The surface this binder covers is mostly helical, with a few loops, and mixes greasy side chains with polar and charged ones. It belongs to an HTH luxR-type domain-containing protein from Chloroflexales, possibly just one domain of it. Every structure and outcome here is a computed prediction, with no assay behind it.

The target: MPTINRPLLTPREHDVMRLVLCGHNDGQIAAQLYLGLHTVTTYIQLAGHKLDAANRTVAALKYDLHYGPPLTACTPCATPLSPREQKVIEMVASGASDRVIAAHLHLSLSTVRQHLLSLRQKLGAPNRIAAAVEYYRQVRLLSYMKMTGGTSRH

The starting minibinder, an opening loop and two helices: PDDDDNNFGPASEEQQVRNAADIRIIIMQLVLLQLVRQMIAAGMSPKTTKKAAKLFYRIMRKKLRRQQREDEKDLEEAERRERRRQ

The predicted pose of the binder on its target:
Amino acid sequence: MPTINRPLLTPREHDVMRLVLCGHNDGQIAAQLYLGLHTVTTYIQLAGHKLDAANRTVAALKYDLHYGPPLTACTPCATPLSPREQKVIEMVASGASDRVIAAHLHLSLSTVRQHLLSLRQKLGAPNRIAAAVEYYRQVRLLSYMKMTGGTSRH
Amino acid sequence: PDDDDNNFGPASEEQQVRNAADIRIIIMQLVLLQLVRQMIAAGMSPKTTKKAAKLFYRIMRKKLRRQQREDEKDLEEAERRERRRQ
Repeated sequence: MPTINRPLLTPREHDVMRLVLCGHNDGQIAAQLYLGLHTVTTYIQLAGHKLDAANRTVAALKYDLHYGPPLTACTPCATPLSPREQKVIEMVASGASDRVIAAHLHLSLSTVRQHLLSLRQKLGAPNRIAAAVEYYRQVRLLSYMKMTGGTSRH
Repeated sequence: PDDDDNNFGPASEEQQVRNAADIRIIIMQLVLLQLVRQMIAAGMSPKTTKKAAKLFYRIMRKKLRRQQREDEKDLEEAERRERRRQ
């Protein structure tokens, strides 16, 4: 039975990661927590290292998967993502740059960025980090509904 | 805008692709763990929960293997382009 242990984050690492989930940049986090900008950047890097994350988006996604709200607090997204939009956001969540996404999907940078704007609007997300977090919340919610809604209670 | 300056340190495009593959595996494992926890919290029997988890794991593993093969084909094509330039 594989077990994925939660990383042990300090209270300040939790504080910064919760604001990263809300889509705040480091300057906004620094202002809200009354910290220096370099201190915020360091806490995010330390949290990211503990989460075994190569970038901010992956760190935010892993943080949400370990410490995020229960799925009962989530509402199903009304507008489904297109298949292309799903591939784009999955690569974003995996830490890929726009250039890597464009090359991998055989699309222009302009087309990738258009897909990102469209999927952010559908997910109600202010930026790509919040979009990736919301996308995987939707994946978990829909998977849960499928497993429970497809099971006969009778 | 823009650029992917959200990396915690230097990361090549090749490293980004490798990270993406590793993260897909970790994401699948975390999603499965979360689904199991939620099925138990909903009062599903251990037997029903185990069956559902095995089915989900099998489906996701097939998806990951297909994605890995697609990534290998993309890497092979990139290597051919590099050789043509030499």

Edits are always in the binder. Each variant is built on and compared with the best design so far, called the template.

Problem: Binder N19, in helix 1, grazes target A54 and S94, while F56, in helix 2, rests on target M147. What does N19L/F56R do?

Solution: It is predicted to destabilize the complex. The variant has no reliable pose, so contacts cannot say which edit is responsible.

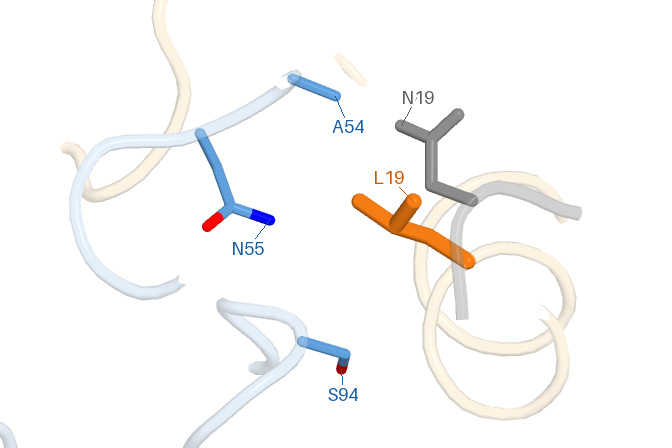
N19L near target A54, N55 and S94, with the old side chain gray, the new one orange and target residues blue. Dashes in these pictures mark polar contacts in a single prediction; the description keeps to bonds found in a majority of the models.

Problem: Binder Q34, in helix 1, brushes target L65 and R140, and F56 lies against target M147. How does Q34A/F56E fare?

Solution: It is superior by the score and becomes the template. A34 packs against target R140, and E56 keeps the M147 contact. Alanine may let the helix settle closer, since binder V31 gains target L65 and Y136, but the credit cannot be split.

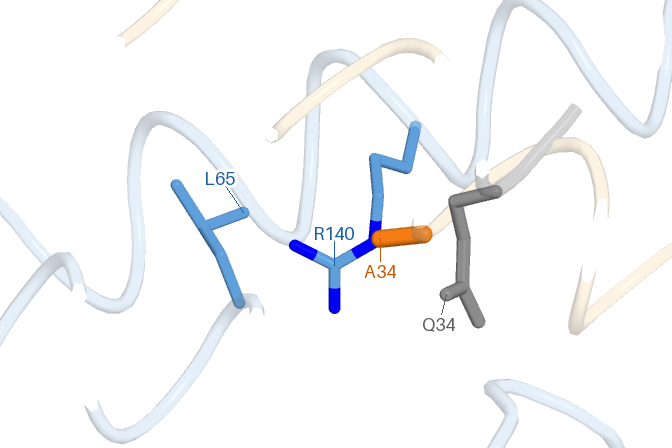
Q34A beside target L65 and R140.

Problem: Binder A20, in helix 1, only just reaches target S94. What happens with A20M?

Solution: This edit is predicted to stabilize the complex and is carried forward. M20 packs against target M91 and S94. Its long, flexible side chain probably fills space that alanine leaves empty, outweighing some hydrogen bonds lost elsewhere.

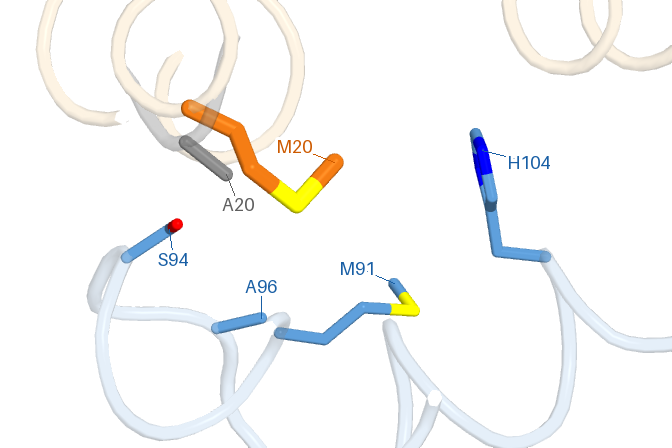
A20M among target M91, S94, A96 and H104.

Problem: In binder helix 1, L33 touches target I4, while Q38 lies against target L71 and Y144 and hydrogen bonds to the L71 backbone. What about L33K/Q38M?

Solution: The score is about level, so the template stays. The pose shifts, K33 has no lasting partner, and M38 skims target Y144 and T148. New backbone hydrogen bonds from the binder's loop to target N55 and G95 may compensate.

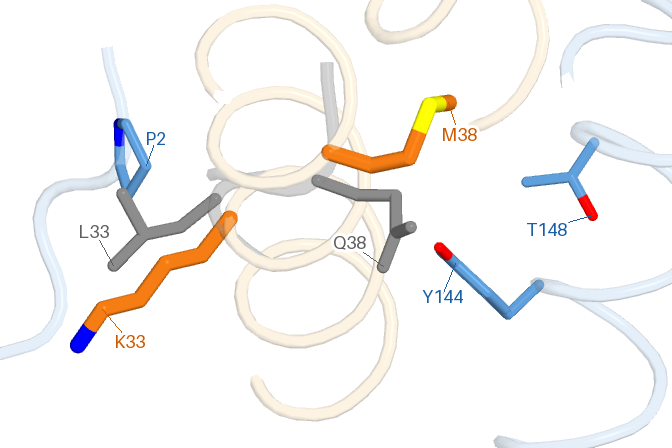
Q38M and L33K near target P2, Y144 and T148, with the old binder laid onto the new pose.

Problem: Binder E13, early in helix 1, rests on target R99 and V100, and Q38 contacts target L71 and Y144. What follows from E13H/Q38R?

Solution: The variant is inferior by the score. In a shifted pose, H13 finds no steady contact and R38 moves to target T148. Binder Q16 also loses its hydrogen bonds to target S97, so the cost may be spread along the helix.

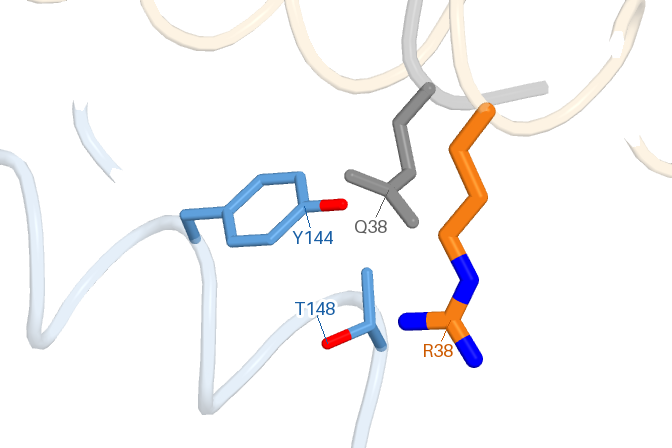
Q38R near target Y144 and T148, with the old binder laid onto the new pose.

Problem: Binder D3, in the loop, grazes target R128, and I27, midway along helix 1, sits against target L61, A93 and Y136. What does D3N/I27M bring?

Solution: It is predicted to destabilize the complex severely, leaving no trustworthy pose. Methionine may fit that nonpolar patch less well than branched isoleucine, though the lost negative charge near R128 could also matter.

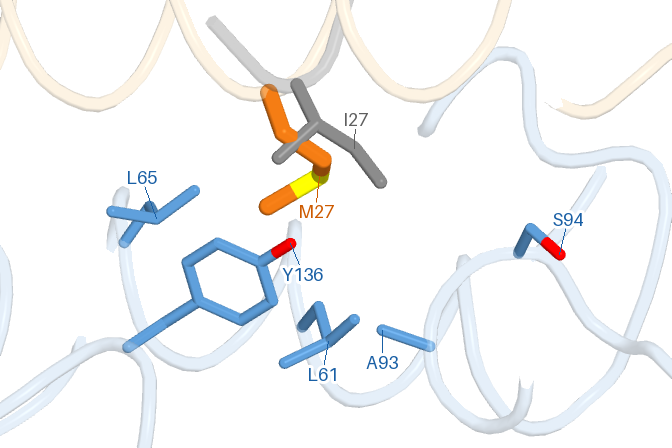
I27M among target L61, L65, A93, S94 and Y136.

Problem: Binder Q38 contacts target L71 and Y144, while R81, late in helix 2, brushes target H106. Where does Q38L/R81M land?

Solution: It roughly ties with the template, which is kept. L38 preserves the packing without the hydrogen bond to L71, and M81 has no steady contact. That bond seems dispensable, although new ones from binder N6 may mask its loss.

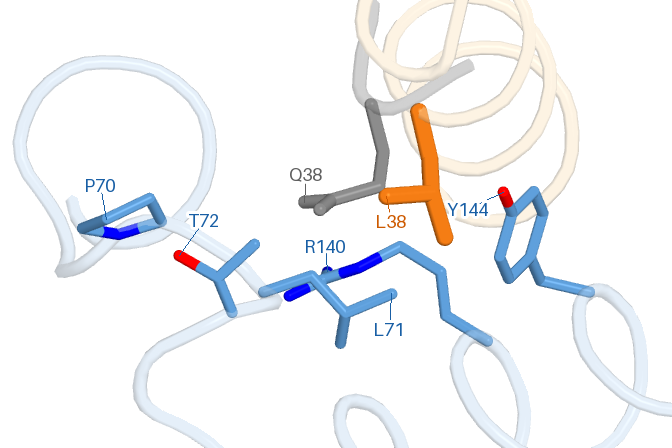
Q38L beside target P70, L71, T72, R140 and Y144.

Problem: In the binder's loop, N6 skims target A54 and N55, and F8 nestles among target I44, Q45, G48, A54, N55, R56 and A59. What comes of N6H/F8M?

Solution: The pair is predicted to destabilize the complex. The pose shifts and neither new residue holds on to the target. The broad, flat ring of F8 is the likelier loss, since it appears to anchor the loop.

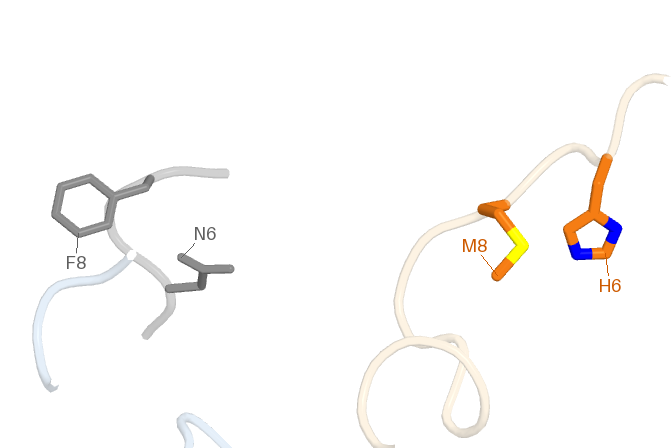
F8M and N6H, with the old binder laid onto the new pose and no target residue close enough to draw.

Problem: Binder L30, in helix 1, leans on target K62, L65 and H66, and Q38 on target L71 and Y144. How does L30S/Q38E compare?

Solution: Predicted stability hardly changes, and the template stands. In a shifted pose, S30 hydrogen bonds to target R140 and E38 to target Y144. These polar contacts may offset the lost packing.

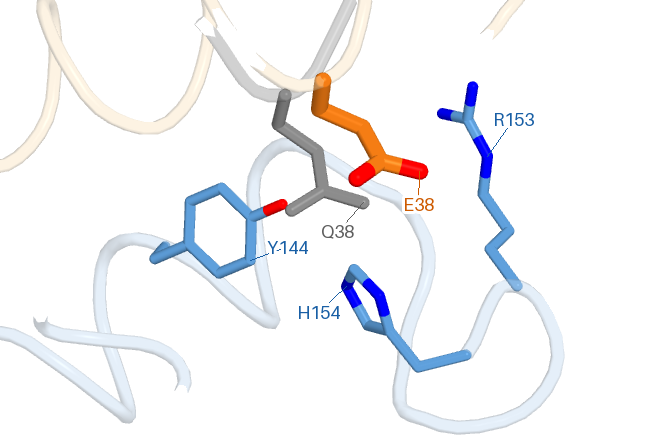
Q38E near target Y144, R153 and H154, with the old binder laid onto the new pose.

Problem: Binder E13 touches target R99 and V100, and Q38 target L71 and Y144. What is the effect of E13P/Q38E?

Solution: By the score, it is inferior. E38 keeps the backbone hydrogen bond to target L71 and packs against P70 and L71, but P13 scarcely reaches target V100. As Q38E also appears in a level variant, suspicion falls on the short, rigid proline.

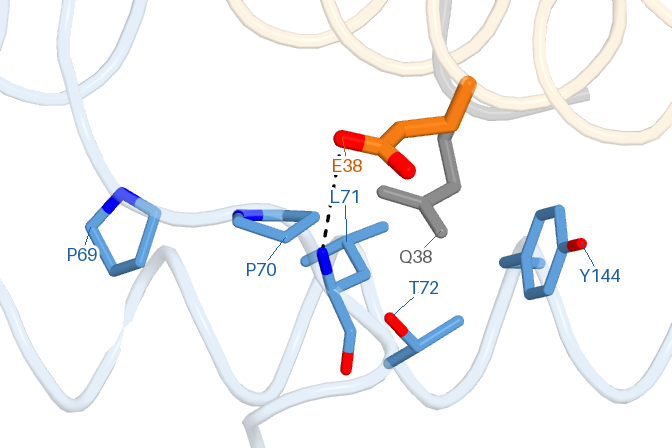
Q38E beside target P69, P70, L71, T72 and Y144.

Problem: Binder A34 sits against target R140, a helical turn from Q38 and its target partners L71 and Y144. What does A34V/Q38F do?

Solution: A large destabilization of the complex is predicted, with no dependable pose. Two bulkier side chains on the same helix face may crowd the target, but neither is tested alone.

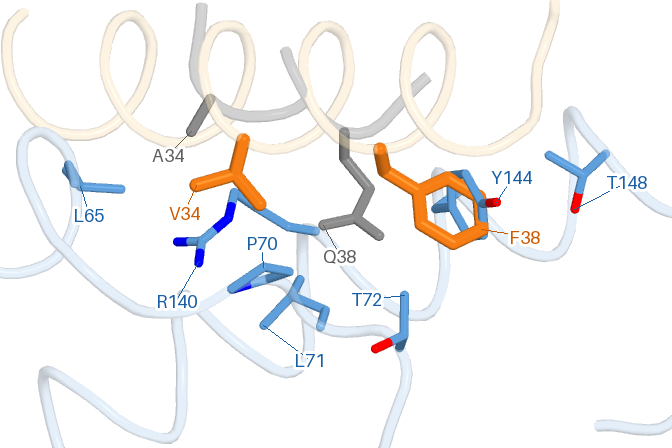
Q38F and A34V near target L65, L71, R140 and Y144, with the variant laid onto the earlier design's pose.

Problem: Binder P1, at the loop's tip, grazes target R113, and L30 contacts target K62, L65 and H66. What about P1G/L30Y?

Solution: This variant is inferior by the score. G1 has no lasting contact, while Y30 packs against target I4, L65 and H66 and hydrogen bonds to H66. Binder Q16 loses a hydrogen bond to target S97, but the contacts offer no clear explanation.

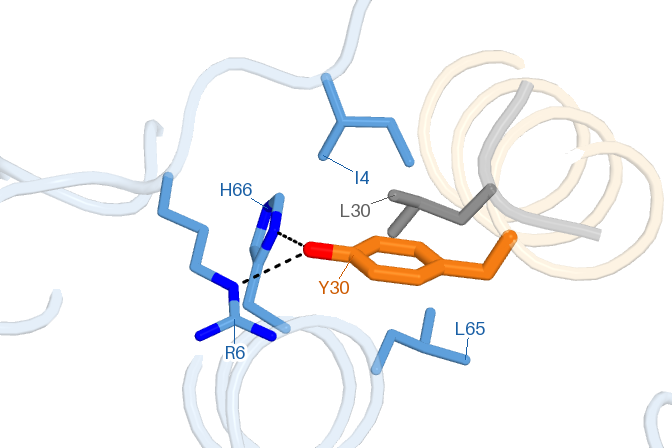
L30Y among target I4, R6, L65 and H66, with the old binder laid onto the new pose.

Problem: In binder helix 1, Q16 hydrogen bonds to target S97 and touches V100, while L35 rests on target S143 and Y144. How does Q16V/L35A fare?

Solution: It is predicted to stabilize the complex and takes over as the template. The pose shifts, placing V16 against target M91, S94 and A96, and A35 against target M147. Binder A11 gains a backbone hydrogen bond to target G95, and E13 a hydrogen bond to target H104. Together, the smaller side chains may let the helix seat more snugly.

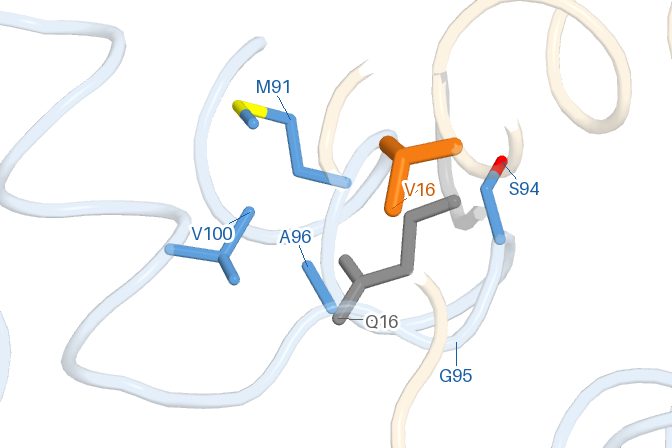
Q16V among target M91, S94, G95, A96 and V100, with the old binder laid onto the new pose.

Problem: Binder P10, in the loop, skims target N55, G95 and S97, and A34 now touches target Y144. What changes with P10L/A34L?

Solution: The score barely moves, so the template remains. L10 only brushes target G95, and L34 keeps Y144. In this pose, position 34 evidently has room for a larger side chain, with no apparent benefit.

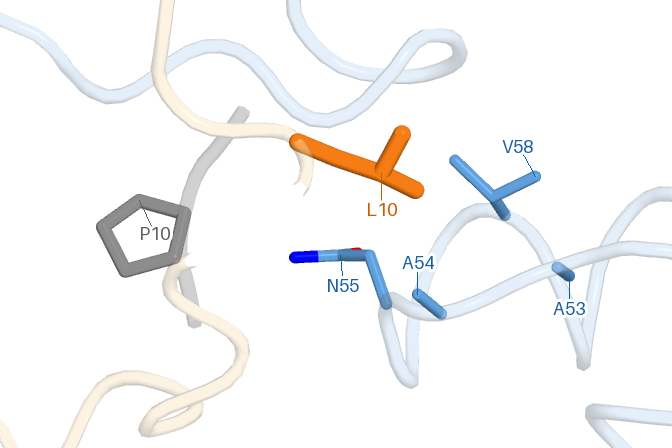
P10L near target A53, A54, N55 and V58, with the old binder laid onto the new pose.

Problem: Binder D74 and L75, in helix 2, both lightly touch target H104. What does D74Y/L75F bring?

Solution: The prediction is a less stable complex. Both rings pack against H104, while binder E13 loses its hold on that residue and V16 loses target M91. The rings may displace contacts more useful than their own.

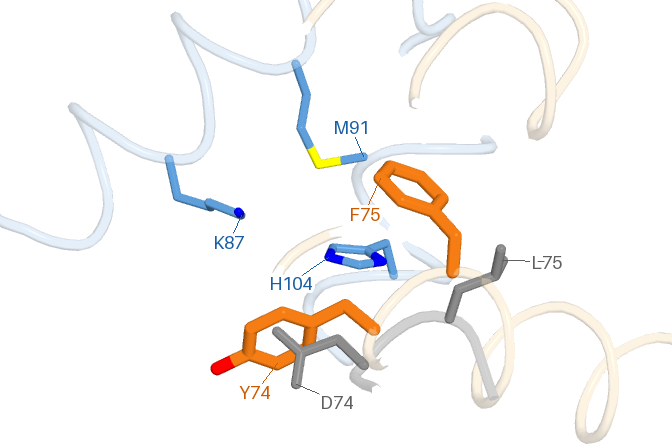
D74Y and L75F near target K87, M91 and H104.

Problem: Binder V16 sits against target M91, S94 and A96, and R81 now packs against and hydrogen bonds to target H106. What follows from V16L/R81A?

Solution: It is inferior to the template by the score. The pose shifts, L16 merely grazes target A54, and A81 has no steady partner. The hydrogen bonds to target G95 and H104 also disappear. Leucine may be too long for valine's niche, though losing the arginine could contribute.

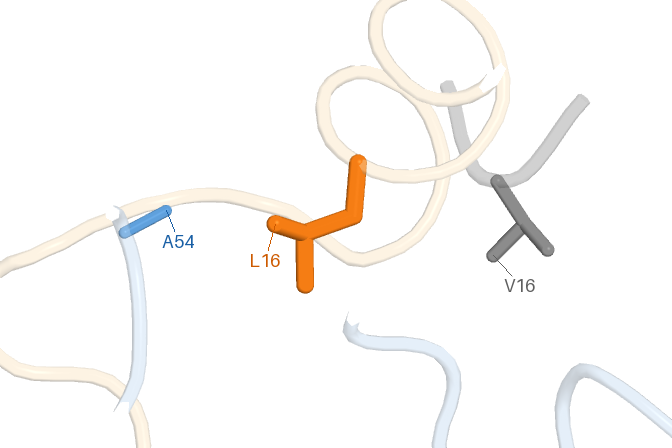
V16L near target A54, with the old binder laid onto the new pose.

Problem: In binder helix 1, L30 touches target L65, and V31 is tucked against target R140, S143, Y144 and M147. Where does L30Q/V31D land?

Solution: It is predicted to destabilize the complex. Q30 turns to target R140, while D31 only skims R140, S143 and M147. A polar residue at 30 is tolerated in an earlier variant, so the likelier cost is putting aspartate's charge where valine packs.

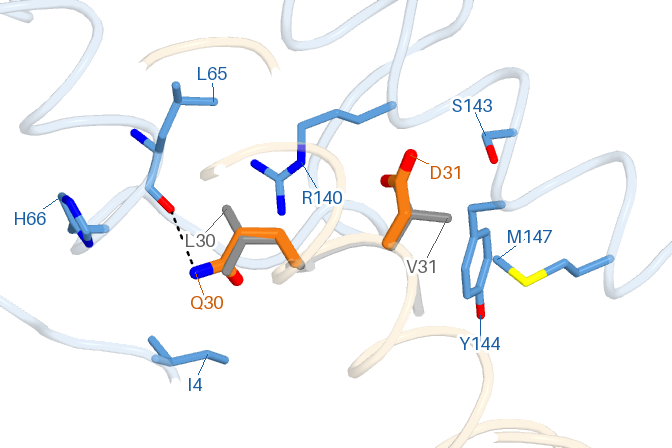
V31D and L30Q near target L65, R140, S143, Y144 and M147.

Problem: Binder E13 now lies against target V100 and H104 and hydrogen bonds to H104. What does E13H do alone?

Solution: It is superior by the score and becomes the template. H13 keeps those contacts, perhaps with a ring that packs better, and binder F8 regains target G48. The same edit appears earlier in an inferior variant, with Q38R and a different template, so its value probably depends on context.

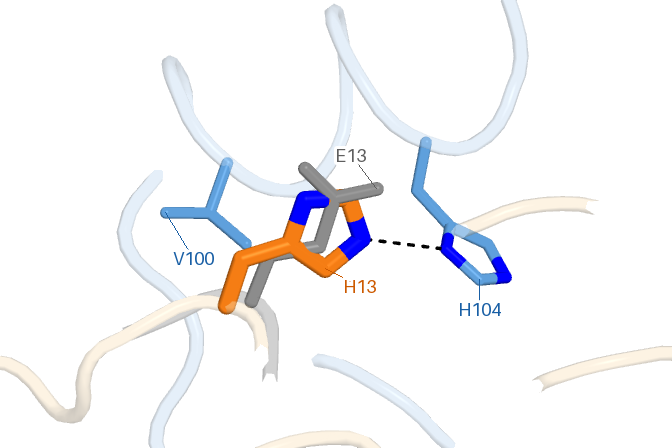
E13H beside target V100 and H104.

The best design overall carries E13H/Q16V/A20M/Q34A/L35A/F56E. It is far superior to the start by the score, and its interface is predicted with confidence.

Its sequence: PDDDDNNFGPASHEQVVRNMADIRIIIMQLVLLAAVRQMIAAGMSPKTTKKAAKLEYRIMRKKLRRQQREDEKDLEEAERRERRRQ

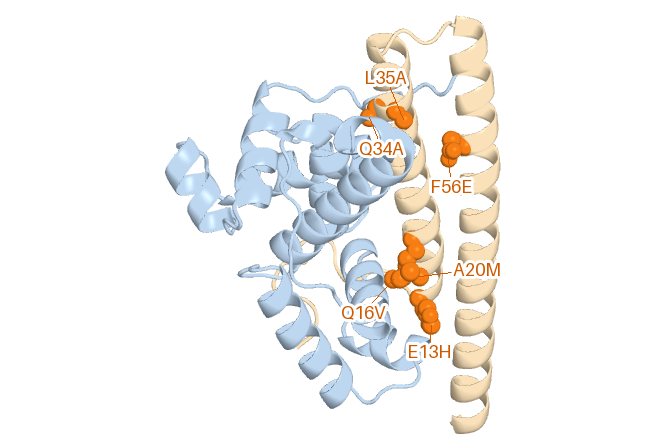
The whole final complex, with the target pale blue, the binder pale orange and side chains that differ from the start as orange spheres.

For this target, the predictions favor a largely nonpolar face on binder helix 1. Compact V16 and long, flexible M20 cover the patch around target M91, while H13 packs and hydrogen bonds at target H104. Branched I23 and I27 meet target L61, L65 and Y136, and V31 fits against target R140, Y144 and M147. Alanines suffice at binder positions 34 and 35, and 38 accepts several side chains.

Around that core, the modelled interface uses aromatic F8 beside target I44 and R56, loop backbone hydrogen bonds to target N55 and G95, and R81 at target H106. Binder R24 and D71 form salt bridges with target E90 and K87, respectively.

The predictions argue against replacing binder F8 or I27 with methionine, and against proline at 13, leucine at 16, aspartate at 31, valine at 34 together with phenylalanine at 38, and aromatic rings at both 74 and 75. Each warning comes from paired edits, so the blame on any single residue remains an inference.